Interviewer: The target is a CheY-like chemotaxis protein from Bacteroidota: MKKILLVEDDEDKRKQLVNFINLKIPSELTEARSFQSGLKALKSQSFDLILLDMTMPTFDINPPKEGGGRSQPFGGEMLLAEMVRREINTKVIVVTQFDLFGKGDEEITLKDLDVRLKERFPDNYLGAIPYRISYTSWEDALFTKIMDLENQ

The starting minibinder is: QSSRFDRNLDAAYESFSAKNDGEKADAFKAVLDQMKEAYRRGNTDFGPLWEQADDDGRDALVDAFDN

Folding the sequences together gives this model.
Amino acid sequence: MKKILLVEDDEDKRKQLVNFINLKIPSELTEARSFQSGLKALKSQSFDLILLDMTMPTFDINPPKEGGGRSQPFGGEMLLAEMVRREINTKVIVVTQFDLFGKGDEEITLKDLDVRLKERFPDNYLGAIPYRISYTSWEDALFTKIMDLENQ
Amino acid sequence: QSSRFDRNLDAAYESFSAKNDGEKADAFKAVLDQMKEAYRRGNTDFGPLWEQADDDGRDALVDAFDN
Repeated sequence: MKKILLVEDDEDKRKQLVNFINLKIPSELTEARSFQSGLKALKSQSFDLILLDMTMPTFDINPPKEGGGRSQPFGGEMLLAEMVRREINTKVIVVTQFDLFGKGDEEITLKDLDVRLKERFPDNYLGAIPYRISYTSWEDALFTKIMDLENQ
Repeated sequence: QSSRFDRNLDAAYESFSAKNDGEKADAFKAVLDQMKEAYRRGNTDFGPLWEQADDDGRDALVDAFDN
């Protein structure tokens, strides 16, 4: 039985990913909604695979008088960096709905981000899958990537 | 008066200071105070402050937040 950690804050995307995994991939699925709670899960047990959103909040908390924390455009990269620091070798697939990341001088495309993540995290990062709520093409791409991991 | 975020950071400090001496505890407290101030201003980009903590401080931060 695969042990999968899903790190995803968006409720609709998370529900679709959970439903797909439960139907298609025999697994024990753990969910986290931030960098902090994802890392806490990684400290408490081992996983075979992480499905990681790039844009997520640092903590599962509300700011004073205003509500929850804001998603950070490179929160997923921060998690990958922390995994390397802690020598956590779990494989990571990024699932993201964005083509562009960051702001101003830091703005990069998904293609450029994919190149950067492959260079920085060659022992963890398996690639990125574009997610669109109105299409199901991400399902076939994700299934194929997971099956390729199992055949290695 | 005291936010849930502030209380979680206070718990992280208590955990850290139980294992680390005054100089390290003071340095971590300074990082946490900056996180509290950033939170009060609505700035939730904690990445730079996270990187200023040492390994024990980052562990204390991860463990102290209730989920």

Designer: The structures and outcomes here are a model's predictions, plausible but not verified by measurement.

Interviewer: Can the binder edits Phe5Leu, Asp45Ser and Phe65Arg be regarded as beneficial for engaging the target?

Designer: No, they are predicted to be very detrimental, so the starting design remains our template. Phe65, in the binder's tail, lies against target Gln36, Phe59 and Ile61, whereas arginine finds no steady partner. Leu5 in helix 1 keeps target Phe59 but loses Ile61, and the binder shifts. Stripping aromatic rings from this greasy patch is probably costly.

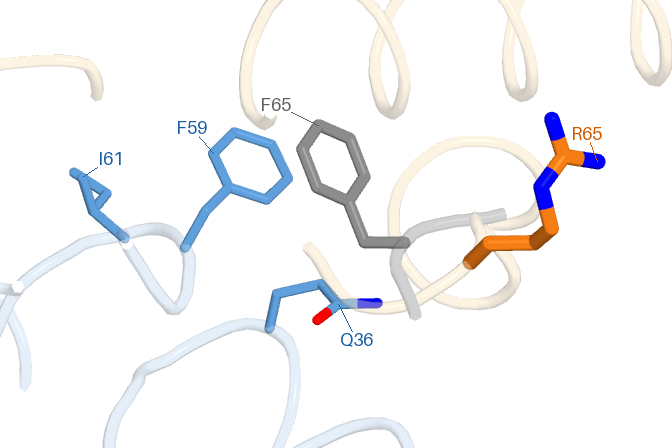
Phe65Arg near target Gln36, Phe59 and Ile61, with the old side chain gray, the new one orange and target residues blue. In every panel, a dashed line is a polar contact in that particular model; the description keeps to bonds found in a majority of the models.

Interviewer: Good or bad for binding: Arg58Lys with Asn67Asp?

Designer: Bad, by prediction. Lys58 in helix 4 gains a salt bridge to target Glu82, but no longer rests on Arg85. At the binder's tip, Asp67 loses asparagine's hydrogen bonds to target Gln36 and Asp60, where it might also be repelled. The template stands.

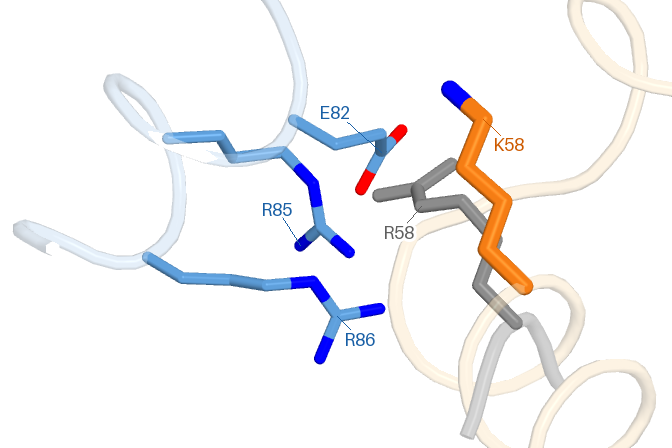
Arg58Lys with target Glu82, Arg85 and Arg86.

Interviewer: Tell me what Tyr39Gln, Glu51Ile and Val62Ala do to affinity.

Designer: They lower predicted affinity and are dropped. Gln39 in helix 2 gives up tyrosine's packing along the target loop from Ile61 to Pro64. Ile51 in helix 3 cannot form the salt bridge to target Arg85, and little Ala62 in helix 4 loses target Lys40 and Lys43. Any of these could matter.

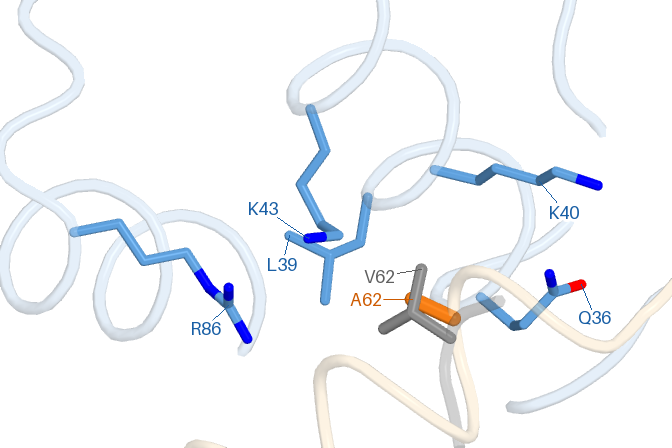
Val62Ala with target Gln36, Leu39, Lys40, Lys43 and Arg86.

Interviewer: What happens when the binder carries Phe5Tyr, Arg40Glu and Phe46Tyr?

Designer: Modelled binding deteriorates, so we keep the template. Tyr46 in helix 3 still meets target Thr58 and Phe59, and position 40 hardly participates either way. However, Tyr5 loses target Ile61, and binder Trp50 loses target Met78. The added hydroxyls may suit these nonpolar surroundings poorly.

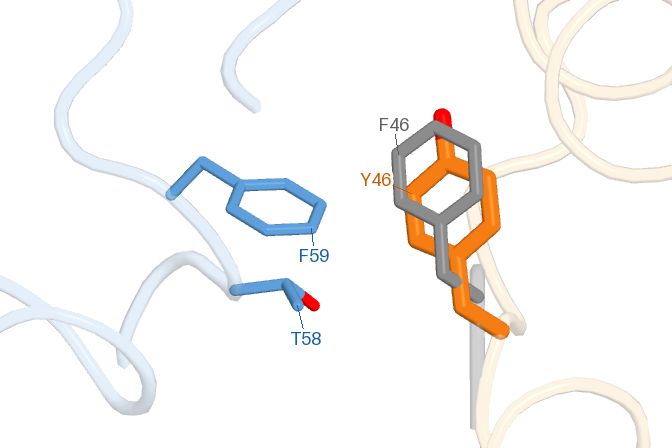
Phe46Tyr beside target Thr58 and Phe59.

Interviewer: Can Phe46Leu, Phe65Leu and Asn67Leu be considered beneficial?

Designer: No, they are predicted to be severely detrimental and are discarded. The model cannot place this binder reliably, so there are no new contacts to read. The edits remove two rings that touch target Phe59, along with a hydrogen-bonding amide, and leucine may replace these badly.

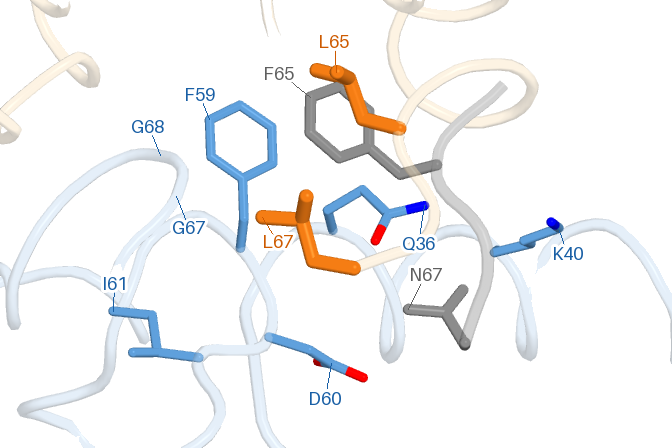
Phe65Leu and Asn67Leu with target Gln36, Lys40, Phe59, Asp60, Ile61, Gly67 and Gly68.

Interviewer: Are Glu51Phe and Arg58Leu good or bad for binding?

Designer: Very bad, the model predicts. Phe51 reaches target Phe35 and Met78 but forfeits the salt bridge to Arg85, which Leu58 only grazes. Binder Trp50 trades target Leu39 and Met78 for other partners, perhaps displaced by the new ring. Neither edit is kept.

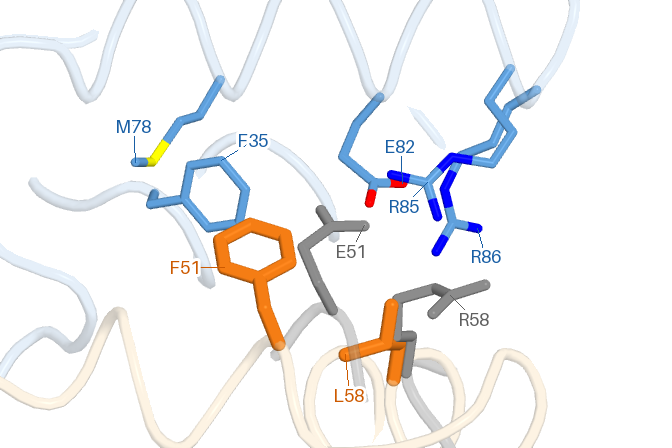
Arg58Leu and Glu51Phe with target Phe35, Met78, Glu82, Arg85 and Arg86.

Interviewer: Tell me how Phe5Ser, Tyr39Trp and Arg58His affect affinity.

Designer: They reduce expected affinity, leaving the template in place. Ser5 loses target Phe59 and Ile61, and Trp39 abandons the target's Ile61 to Pro64 stretch for Phe59 and the Gly67 backbone. His58 hydrogen-bonds to target Glu82, but binder Trp50 loses its own bond there. The new contacts apparently fail to compensate.

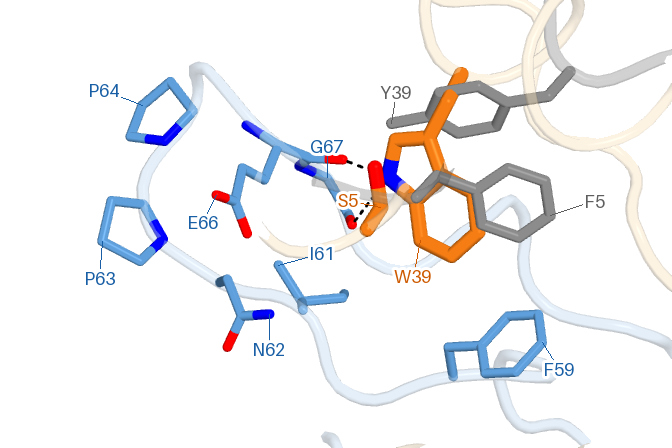
Tyr39Trp and Phe5Ser with target Phe59, Ile61, Asn62, Pro63, Pro64, Glu66 and Gly67.

Interviewer: What happens to binding with Phe5Trp and Asn8Phe?

Designer: Predicted binding improves, and this variant becomes the template. Trp5 retains both target Phe59 and Ile61 with a broader ring. One helical turn along, Asn8 only brushes target Ile61, whereas Phe8 settles against Phe59. Together they probably shield more of this hydrophobic patch from water.

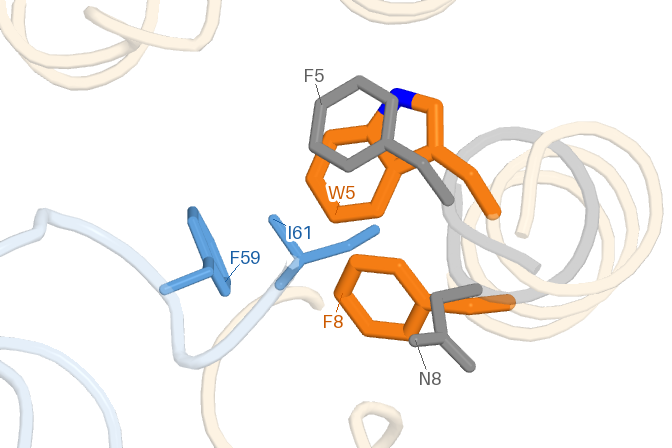
Phe5Trp and Asn8Phe beside target Phe59 and Ile61.

Interviewer: Can Asp59Glu, Leu61Met and Val62Ile be regarded as beneficial?

Designer: Yes, they are predicted to be, and all three helix 4 edits join the template. The longer Glu59 keeps the salt bridges to target Lys43 and Arg86 and now also lies along Lys43. Ile62 adds that lysine to valine's contacts with target Leu39 and Lys40, while Met61, like leucine, makes only glancing contact. Extra reach may help, though no edit is tested alone.

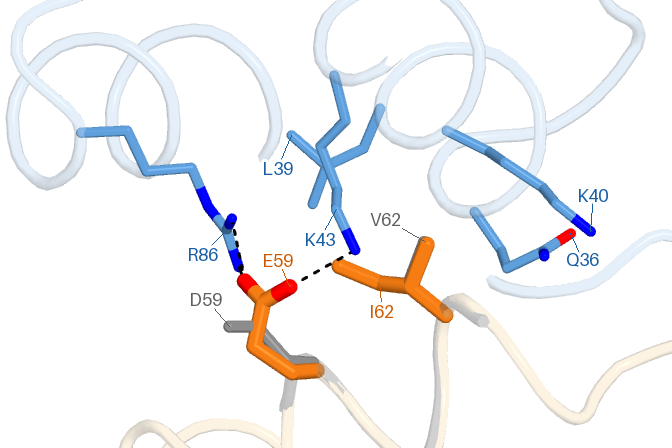
Val62Ile and Asp59Glu with target Gln36, Leu39, Lys40, Lys43 and Arg86.

Interviewer: Good or bad: Arg58Glu with Ile62Val?

Designer: Very bad for computed binding, so the template holds. Glu58 gains a salt bridge to target Arg86 but sits near the like-charged Glu82. Val62 loses target Lys40 and the backbone hydrogen bond to Gln36, and the binder moves. Valine serves in earlier templates, so I suspect the charge reversal, without proof.

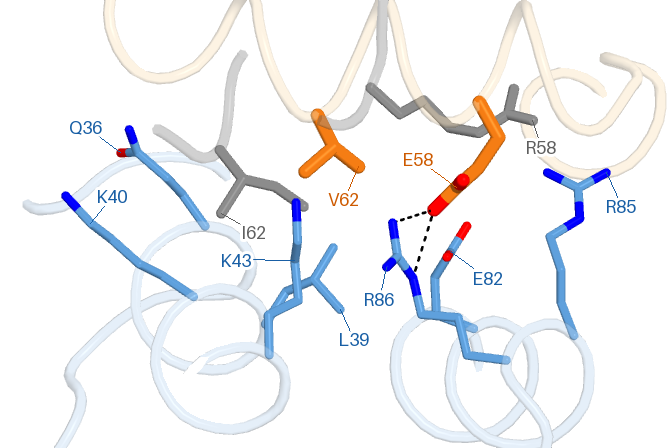
Ile62Val and Arg58Glu with target Gln36, Leu39, Lys40, Lys43, Glu82, Arg85 and Arg86.

Interviewer: Tell me what Gln1Met and Glu51Gln do to affinity.

Designer: They lower it sharply in the prediction and are set aside. In the template, N-terminal Gln1 touches target Ile61 and Asn62 and hydrogen-bonds to the latter's backbone, while methionine makes no lasting contact. Neutral Gln51 loses the salt bridge to target Arg85. Both polar links may help seat the binder.

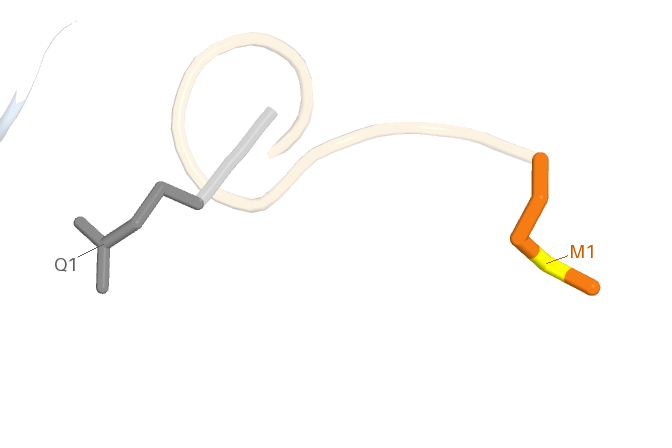
Gln1Met, with the old binder laid onto the new pose and no target residue near enough to draw.

Interviewer: What happens when the binder carries Ser17Ala and Met61Leu?

Designer: Modelled binding deteriorates greatly, and the template stays. Position 17 in helix 1 has no steady target contact either way, and Leu61 actually packs more closely on target Phe59. Binder Gln1 and Arg4 lose their packing on target Ile61, and binder Met35 leaves Phe59, but the edited residues' contacts don't explain why.

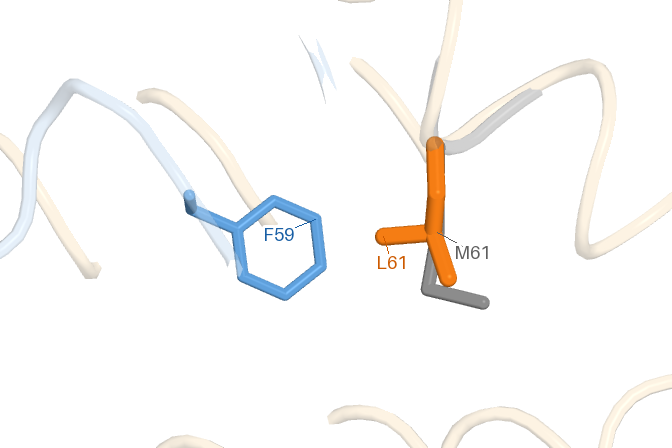
Met61Leu beside target Phe59.

Interviewer: Can Phe8Lys, Met61Leu and Asp66Ser be counted as beneficial?

Designer: No, they are expected to be highly detrimental and are not adopted. Ser66 in the tail gains target Gln36 and Lys40, while Leu61 makes no steady contact. Lys8 touches target Ile61 instead of Phe59, and binder Gln1 loses its hold. A charged chain is plausibly a poor substitute for the ring.

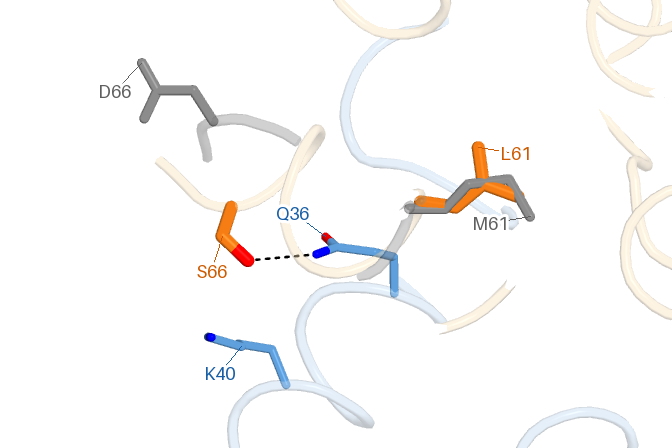
Asp66Ser and Met61Leu with target Gln36 and Lys40.

Interviewer: Are Arg4Phe, Phe8Arg and Phe46Met good or bad for binding?

Designer: Very bad, as modelled, so the template is unchanged. Phe4 in helix 1 loses arginine's packing on target Ile61 and its hydrogen bond to the Asp60 backbone. Arg8 and Met46 both leave target Phe59, and the binder is repositioned. Losing two aromatic partners for that residue may contribute.

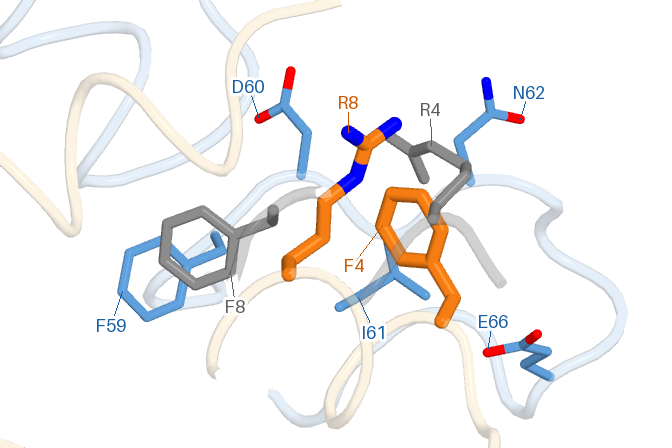
Arg4Phe and Phe8Arg with target Phe59, Asp60, Ile61, Asn62 and Glu66.

Interviewer: Tell me the effect of Phe8Met and Gly42Ile on affinity.

Designer: Predicted affinity falls steeply, with no dependable placement of the binder, and we retain the template. Met8 removes a ring that covers target Phe59. Gly42 sits in a binder loop skimming target Pro64, where branched isoleucine might crowd the target or strain the turn.

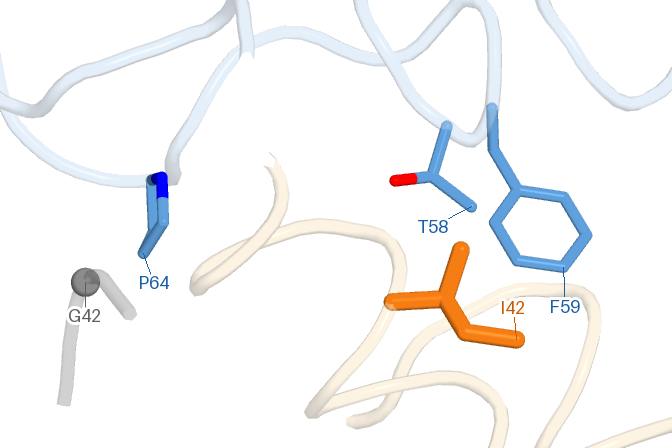
Gly42Ile, with the variant laid onto the earlier design's pose, near target Thr58, Phe59 and Pro64.

Interviewer: What happens to binding with Gln1Lys, Met35Tyr and Glu59Asp?

Designer: It deteriorates greatly in the model, which settles on no trustworthy arrangement, so these are dropped. Lys1 replaces the amide bonded to target Asn62, and Tyr35 adds bulk where helix 2 meets target Phe59. Asp59 shortens the partner of target Lys43 and Arg86, though aspartate reaches both in earlier templates. The cause is unresolved.

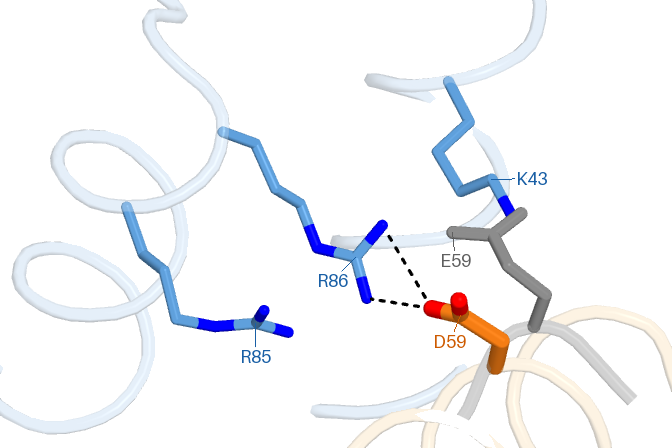
Glu59Asp with target Lys43, Arg85 and Arg86.

Interviewer: Can Arg4Lys, Phe8Leu and Ile62Met be regarded as beneficial?

Designer: No, these too are predicted to be strongly detrimental, and the template remains. Lys4 keeps target Ile61 but loses the bond to Asp60, and Leu8 leaves target Phe59. Met62 loses target Lys43 and the backbone bond to Gln36, and the binder shifts. Similar charge or greasiness seems insufficient without the matching shape.

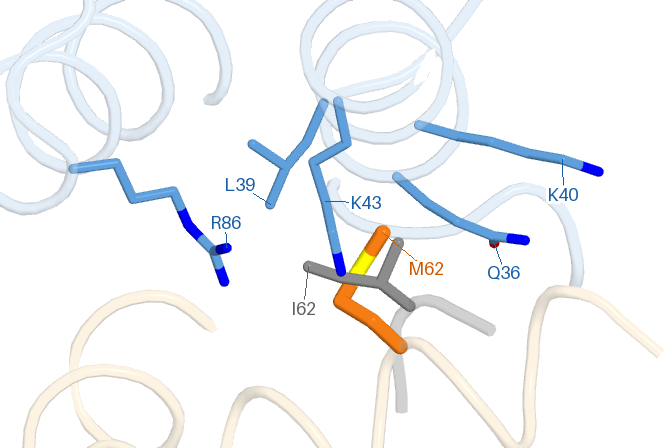
Ile62Met with target Gln36, Leu39, Lys40, Lys43 and Arg86.

Interviewer: Which design comes out best overall?

Designer: The one carrying Phe5Trp, Asn8Phe, Asp59Glu, Leu61Met and Val62Ile, predicted to bind far better than the start, with a confidently modelled interface: QSSRWDRFLDAAYESFSAKNDGEKADAFKAVLDQMKEAYRRGNTDFGPLWEQADDDGREAMIDAFDN

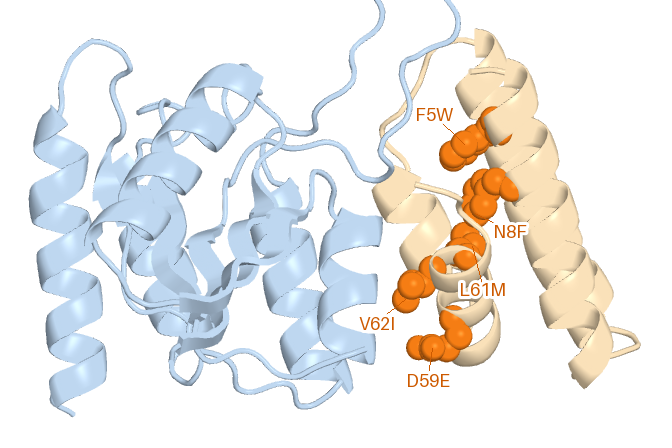
The final complex, with the target pale blue, the binder pale orange and side chains differing from the start as orange spheres.

Interviewer: What does this target want from a binder?

Designer: The predictions favor large nonpolar side chains around target Phe59 and Ile61, supplied by binder Trp5, Phe8, Met35, Phe46 and Phe65. Binder Tyr39, Gln1 and Arg4 follow that same target loop and hydrogen-bond to its backbone. On the target's helices, binder Trp50 covers Phe35, Leu39 and Met78 and bonds to Glu82, while branched binder Ile62 fits against Leu39, Lys40 and Lys43.

They also favor acids at binder positions 51, 59 and 63, facing target Arg85, Arg86 and Lys43, with binder Arg58 retained despite its like-charged neighbor. They disfavor replacing the aromatic rings with small, aliphatic or charged groups, removing the acid at binder position 51, and buying one new contact at the expense of established ones. Since every variant combines edits, these single-position preferences remain inferences.